# Substitutions in a nanobody against a DUF4168 protein

A helical methionine, touched by three binder side chains at once, marked the site on the target, the DUF4168 domain-containing protein of Croceibacterium mercuriale. Structures and binding changes alike were computed, not measured in the lab.

Target: MRRRNYILIGLAMIASASTVSAGQDSSDRLLQAARTIGSMIGLSPEGLDLWAGHSVENSSYDRYTRSTEIDRAIGEQLALENPDRGILVELAAEQVAEAERLERLEQEQLIDIAFRLSEADRRTLGRYMVRSADESRRKAGAVLQALP

Starting nanobody, numbered sequentially along its chain: QVQLQESGGGLVQAGGSLRLSCAASGGTSSIDIMAWFRQAPGKAREFAAGIFTGMGSTDYEDSVKGRFTISRDNAKNTMYLQMNSLKPEDTAVYYCAAFGLGGRFGLLVAPNADYWGKGTQVTVSS

Structure prediction before any mutation:
Amino acid sequence: MRRRNYILIGLAMIASASTVSAGQDSSDRLLQAARTIGSMIGLSPEGLDLWAGHSVENSSYDRYTRSTEIDRAIGEQLALENPDRGILVELAAEQVAEAERLERLEQEQLIDIAFRLSEADRRTLGRYMVRSADESRRKAGAVLQALP
Amino acid sequence: QVQLQESGGGLVQAGGSLRLSCAASGGTSSIDIMAWFRQAPGKAREFAAGIFTGMGSTDYEDSVKGRFTISRDNAKNTMYLQMNSLKPEDTAVYYCAAFGLGGRFGLLVAPNADYWGKGTQVTVSS
């Protein structure tokens, strides 16, 4: 009887060519996206600069690499003829921990930028968040009414 | 993957009008923002107008405010840019873009969640 199955861990393939961006192009696209979002929130020119810089620092393209690798490992285990439940439980626990880490980080980053903004820009951000939450509730209601 | 197809570009005299269209297809349910960018010869690509796909809120770059109007037909997953009172300075390749927001309230752009069309030429003659 096999003592344990071998998980191939240890080759940290940084990324496929589709996920790796050559330096400046990736940062420029992220900055452009961040500036677009901040402008559409309604931030002042000064707030927009702070927002975009903060977003770029905290929204790197490799932010989700670990979560994606864990999902891949789960899929590989499930595809086996005889998957090991213990390995899946450990991988699921790792994914939960990673999700918690990312969420905590995002909330901390939101609070940080909110209190670097001027009072006017902070209140504009707050009103946007209220509108966004209200729209999400409205969308959820519309989907439920569309079901047969 | 989301695919974007622009149409409606062309040659127009100063003071004229054009209407650009951007049809989105593929997994469009993950798109939160659609926007028009433009790139004049020898210049960087710049934001022109944007719309939140849910709220319908819009924003415009200052040089186009009052002249350009962005709108969206949710049923057709199509965004439009009505361009009035065109000036030679509006001459550019216009790109449709779409963004899926990562994280709460758009603090993060999710990896590979920005989609771009191939562009459509707008030329405004004096």

That methionine, target M40, shared a helix with A33, T36 and I37. Each round modified the best design so far, called the reference, and was compared with it.

## Round 1: I33E

Binder I33, in CDR1, lay against target I37 and M40. When I33E was tried, predicted binding dropped. No reliable pose emerged, perhaps because a charge was costly to bury against these nonpolar residues.

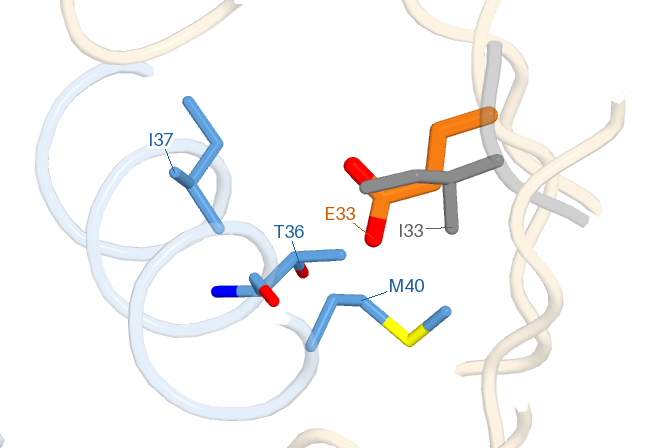
I33E near target T36, I37 and M40, with the old side chain gray, the new orange and target residues blue. Throughout, dashed lines are the polar contacts of just the one model drawn; only those that persist from model to model count as bonds in the text.

## Round 2: G102L and P111H

In CDR3, G102 had no consistent partner, while P111 touched target Y61. With G102L and P111H, the binder's modelled hold loosened. The variant could not be placed confidently, leaving the cause unresolved.

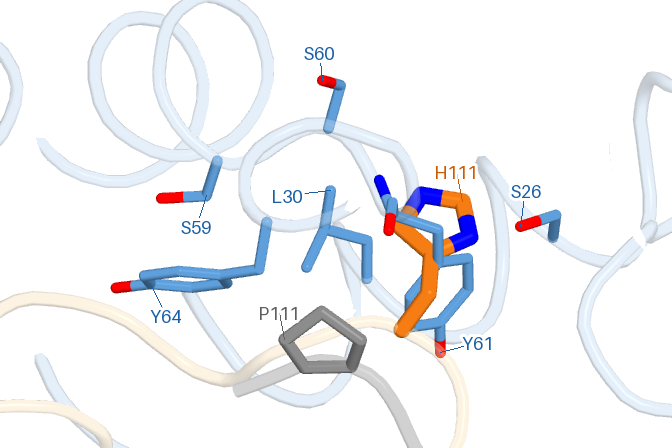
P111H overlaid on the earlier pose, near target S59, S60 and Y61.

## Round 3: F105L

Binder F105, in CDR3, rested on target Y128, M129 and S132. The predicted interface for F105L was about as good as the reference's. In a shifted pose, leucine met target L110 and M129, suggesting that a nonpolar side chain sufficed without a ring. The starting design remained the reference.

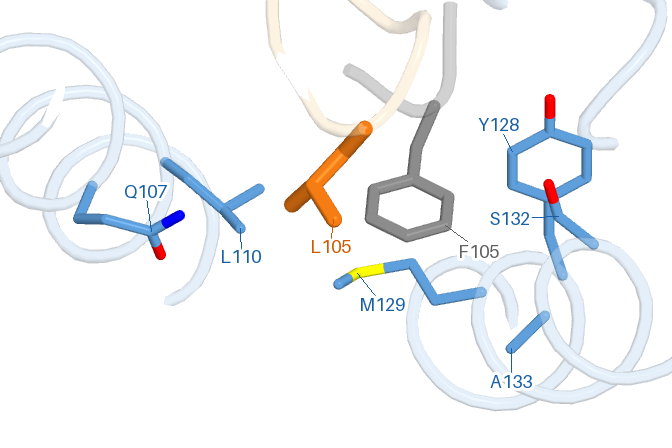
F105L among target L110, Y128, M129 and S132.

## Round 4: V109P

Binder V109, in CDR3, touched target L30 and A33. Introducing V109P raised predicted affinity, and this variant became the reference.

The pose shifted, and proline kept both contacts, added target A34 and I37, and made a backbone hydrogen bond to target S59. Elsewhere, binder D32 gained a salt bridge with target R2. The ring probably stiffened the loop while covering more of the nonpolar helix face.

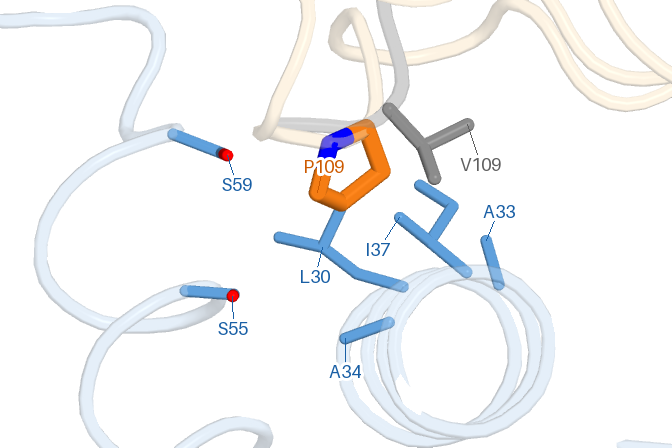
V109P beside target L30, A33, A34, I37 and S59.

## Round 5: M55Q and L108R

M55 in CDR2 lay along target Y128, R131 and E135, and L108 in CDR3 against target S55 and N58. When M55Q and L108R were tried, computed binding fell.

The binder moved, and glutamine retained only target E135. Arginine formed a salt bridge with target E106 but approached the positive R63. Lost packing or repulsion may have outweighed the new bridge.

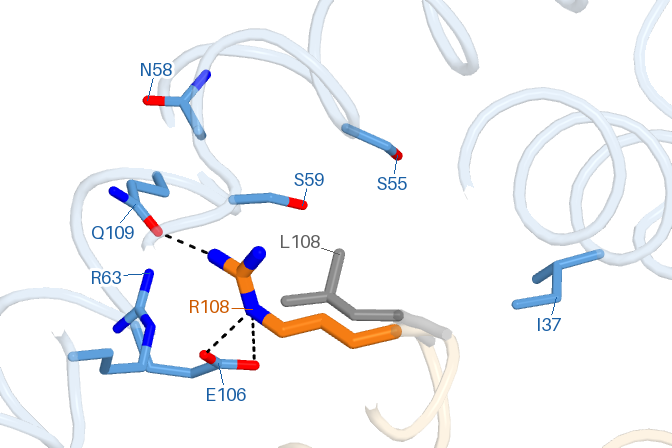
L108R among target S55, N58, R63 and E106.

## Round 6: F52H and D59E

In CDR2, F52 touched target M40 and Y128, while D59 touched target M40 and hydrogen-bonded to S39. With F52H and D59E, the predicted hold tightened, and both were carried forward.

Histidine hydrogen-bonded to target Y128, and glutamate lay against target S39 and M40, although the bonds to target R2 and S59 disappeared. A polar ring may have suited the tyrosine's hydroxyl, but neither substitution was tested alone.

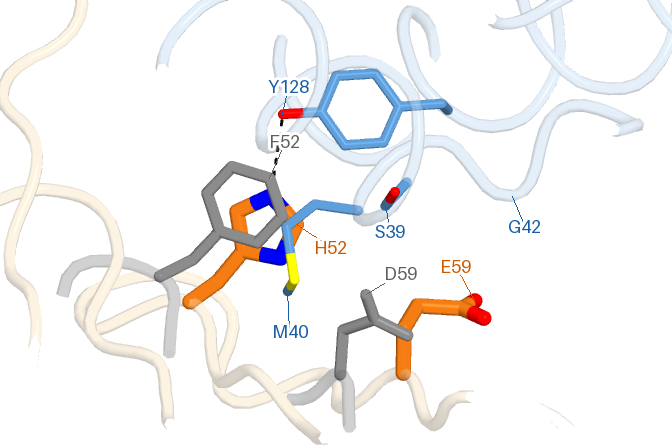
F52H and D59E with target S39, M40 and Y128.

## Round 7: P109A

Binder P109 covered target L30, A33, A34 and I37. The modelled interface for P109A was far worse than the reference's. Alanine touched only target S55 in an altered pose, and binder I33 and F99 lost contacts with the M40 helix. Proline's bulk and rigidity had probably helped position the whole binder.

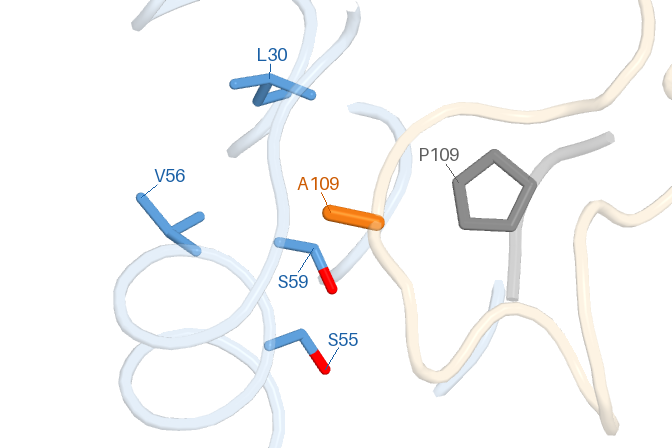
P109A near target L30 and S55, with the old binder overlaid on the new pose.

## Round 8: S29K

Binder S29, in CDR1, made no lasting contact. Introducing S29K left expected affinity about the same, and the reference stood. Lysine found no partner either, which probably explained the tolerance.

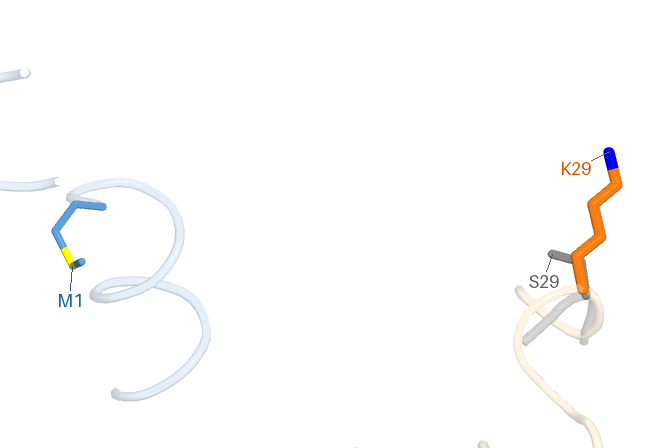
S29K with target M1.

## Round 9: S29W and H52F

Binder S29 was unengaged, whereas H52 bonded to target Y128. When S29W and H52F were tried, predicted binding dropped.

Tryptophan made no stable contact, and phenylalanine again touched target M40 and Y128, without the hydrogen bond. This hinted that histidine mattered, although an effect of S29W could not be excluded.

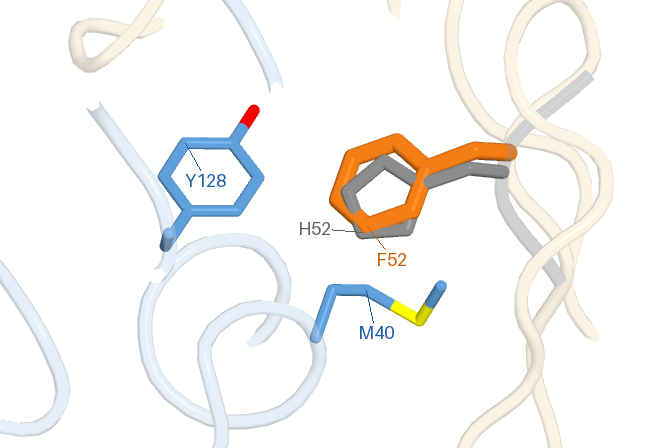
H52F beside target M40 and Y128.

## Round 10: I33F

Binder I33 still sat on target I37 and M40. With I33F, the computed hold loosened sharply. The ring reached both residues and target T36, but the pose shifted. It was probably too bulky to fit without displacing the binder.

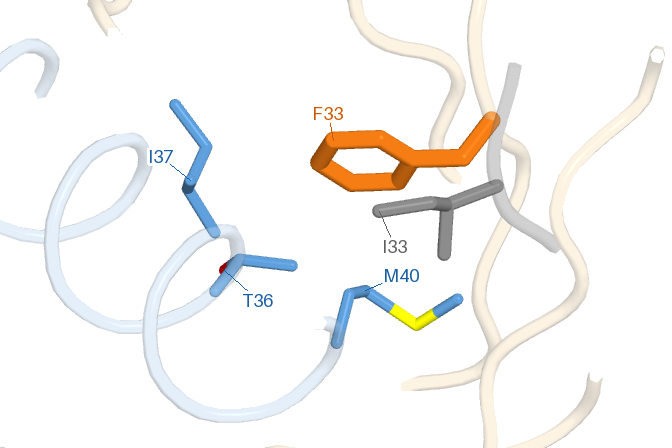
I33F against target T36, I37 and M40.

## Round 11: G54F and R104F

G54 in CDR2 only grazed target E135 and K139. R104 in CDR3 made a salt bridge with target E103 and a backbone hydrogen bond to E106. The predicted interface for G54F with R104F was much poorer than the reference's.

The binder repositioned, with F54 on target Y128, R131, S132 and E135, and F104 on target M129. The added packing apparently could not offset the lost charge pair or the displacement.

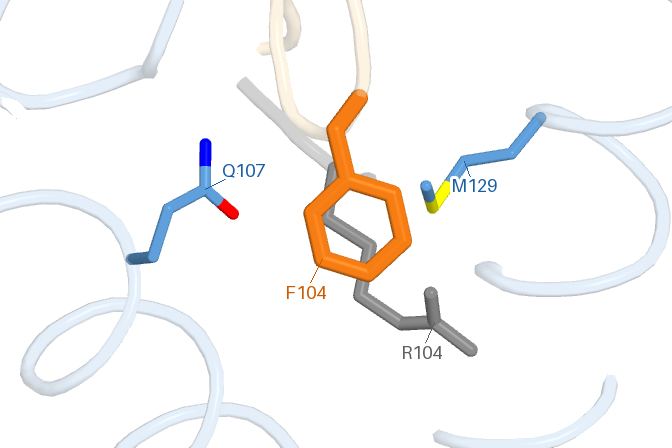
R104F near target Q107 and M129, with the old binder overlaid on the new pose.

## Round 12: I51L and T53R

In CDR2, I51 brushed target M40 and T53 had no regular partner. Introducing I51L and T53R kept modelled affinity roughly level, and neither was retained. The new side chains were just as uninvolved, suggesting peripheral positions.

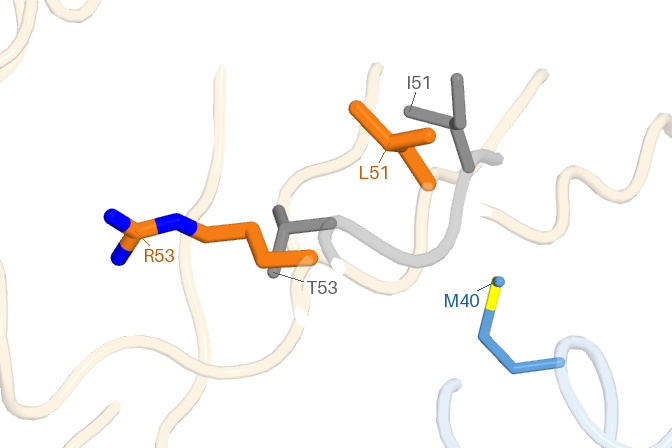
I51L and T53R with target M40.

## Round 13: T53P and R104L

Binder T53 had no settled contact, while R104 paired with target E103. When T53P and R104L were tried, predicted binding fell steeply.

The pose changed, and leucine touched target E106 and Q107. The missing salt bridge was again a plausible cause, although proline, itself without a partner, might have distorted CDR2.

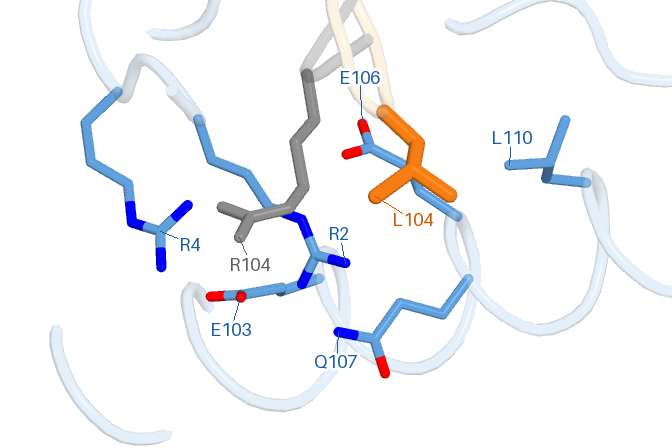
R104L near target E103, E106 and Q107.

## Round 14: G50F and M55N

In CDR2, G50 skimmed target M40, and M55 spanned target Y128, R131, S132 and E135. With G50F and M55N, the expected hold weakened greatly. No dependable pose remained, so crowding by phenylalanine and lost reach with asparagine were only possible explanations.

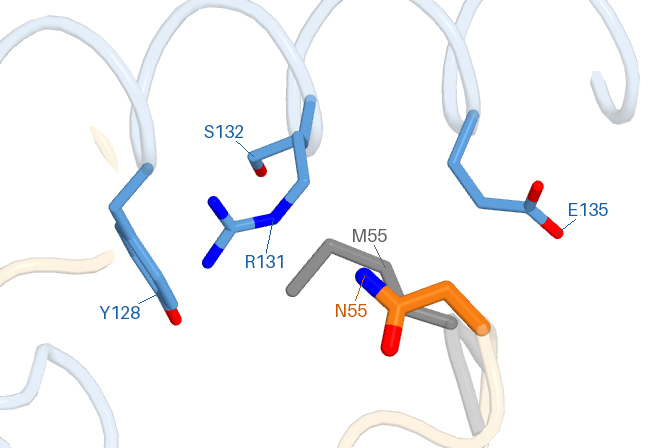
M55N overlaid on the earlier pose, beside target Y128, R131, S132 and E135.

## Round 15: I33A

I33A shortened the binder side chain resting on target I37 and M40. Its computed interface was far worse than the reference's, and its placement was uncertain. Given the glutamate and phenylalanine results, this position seemed to need both nonpolar chemistry and intermediate size.

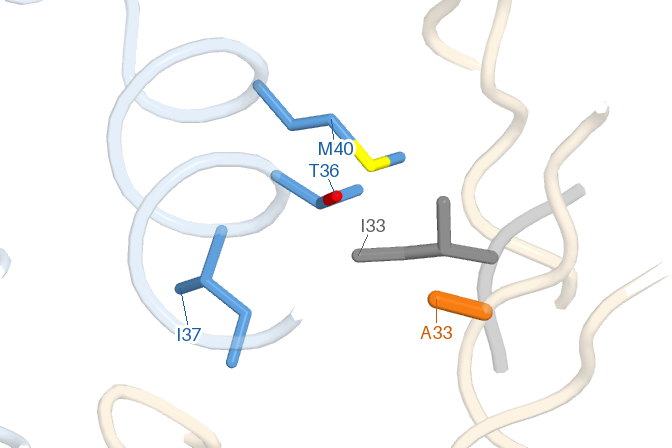
I33A near target T36, I37 and M40.

## Round 16: P111I

Binder P111 no longer had a consistent contact in the reference. Introducing P111I left predicted affinity about unchanged, so proline stayed. Isoleucine reached target I9 and M13, but the contacts did not explain why this brought no gain.

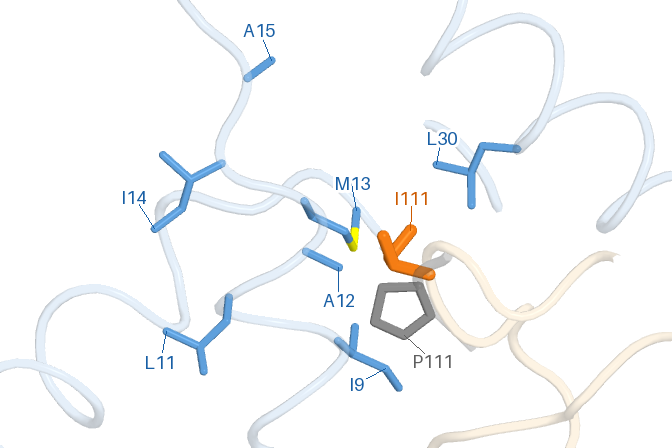
P111I near target I9, M13 and L30.

## Round 17: S30E and F99G

S30 in CDR1 lacked a stable partner, while F99 in CDR3 covered target A33 and T36. When S30E and F99G were tried, modelled binding dropped heavily, and no trustworthy pose emerged. Removing the ring probably left a gap and loosened the loop, though the added charge may have contributed.

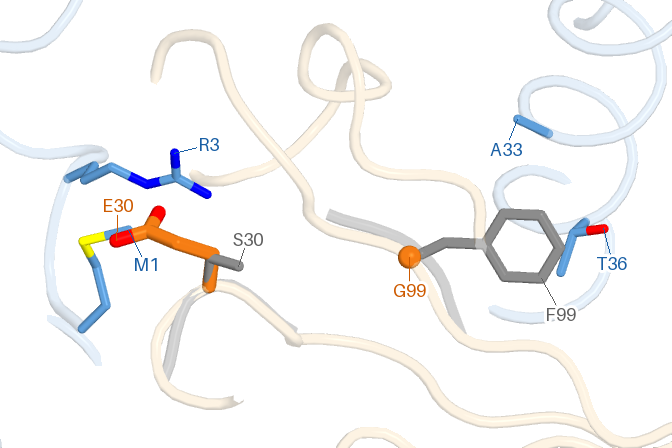
F99G and S30E overlaid on the earlier pose, with target M1, R3, A33 and T36.

## The final design

The best design came from round 6 and carried F52H, D59E and V109P. It was predicted to bind far better than the starting nanobody, with moderate confidence in its interface.

Final sequence: QVQLQESGGGLVQAGGSLRLSCAASGGTSSIDIMAWFRQAPGKAREFAAGIHTGMGSTEYEDSVKGRFTISRDNAKNTMYLQMNSLKPEDTAVYYCAAFGLGGRFGLLPAPNADYWGKGTQVTVSS

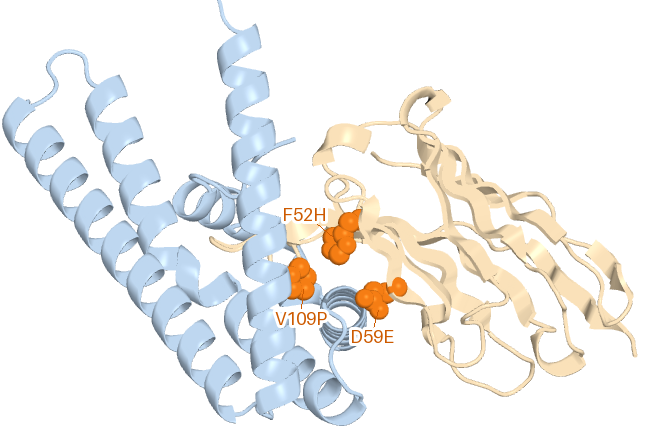
The final complex, with the target pale blue, the binder pale orange and the substituted side chains as orange spheres.

## What this target wanted from a binder

The predictions favored closely fitted nonpolar side chains along the target's M40 helix: a medium, branched one at binder position 33, proline at 109 and probably an aromatic ring at 99. Framework F37 and F47 also covered this helix but were never varied. At binder position 105, either phenylalanine or leucine served.

Paired substitutions gave less certain support to binder H52 as a hydrogen-bond partner for target Y128, alongside binder E59. They also pointed to a long nonpolar side chain at binder position 55, and a positive one at 104 facing target E103.

The predictions disfavored charging, enlarging or shrinking binder I33, replacing P109 with alanine, and every pair that removed M55, F99 or R104. Extra contacts alone were a poor guide, since several variants gained them while shifting into poses with weaker predicted binding.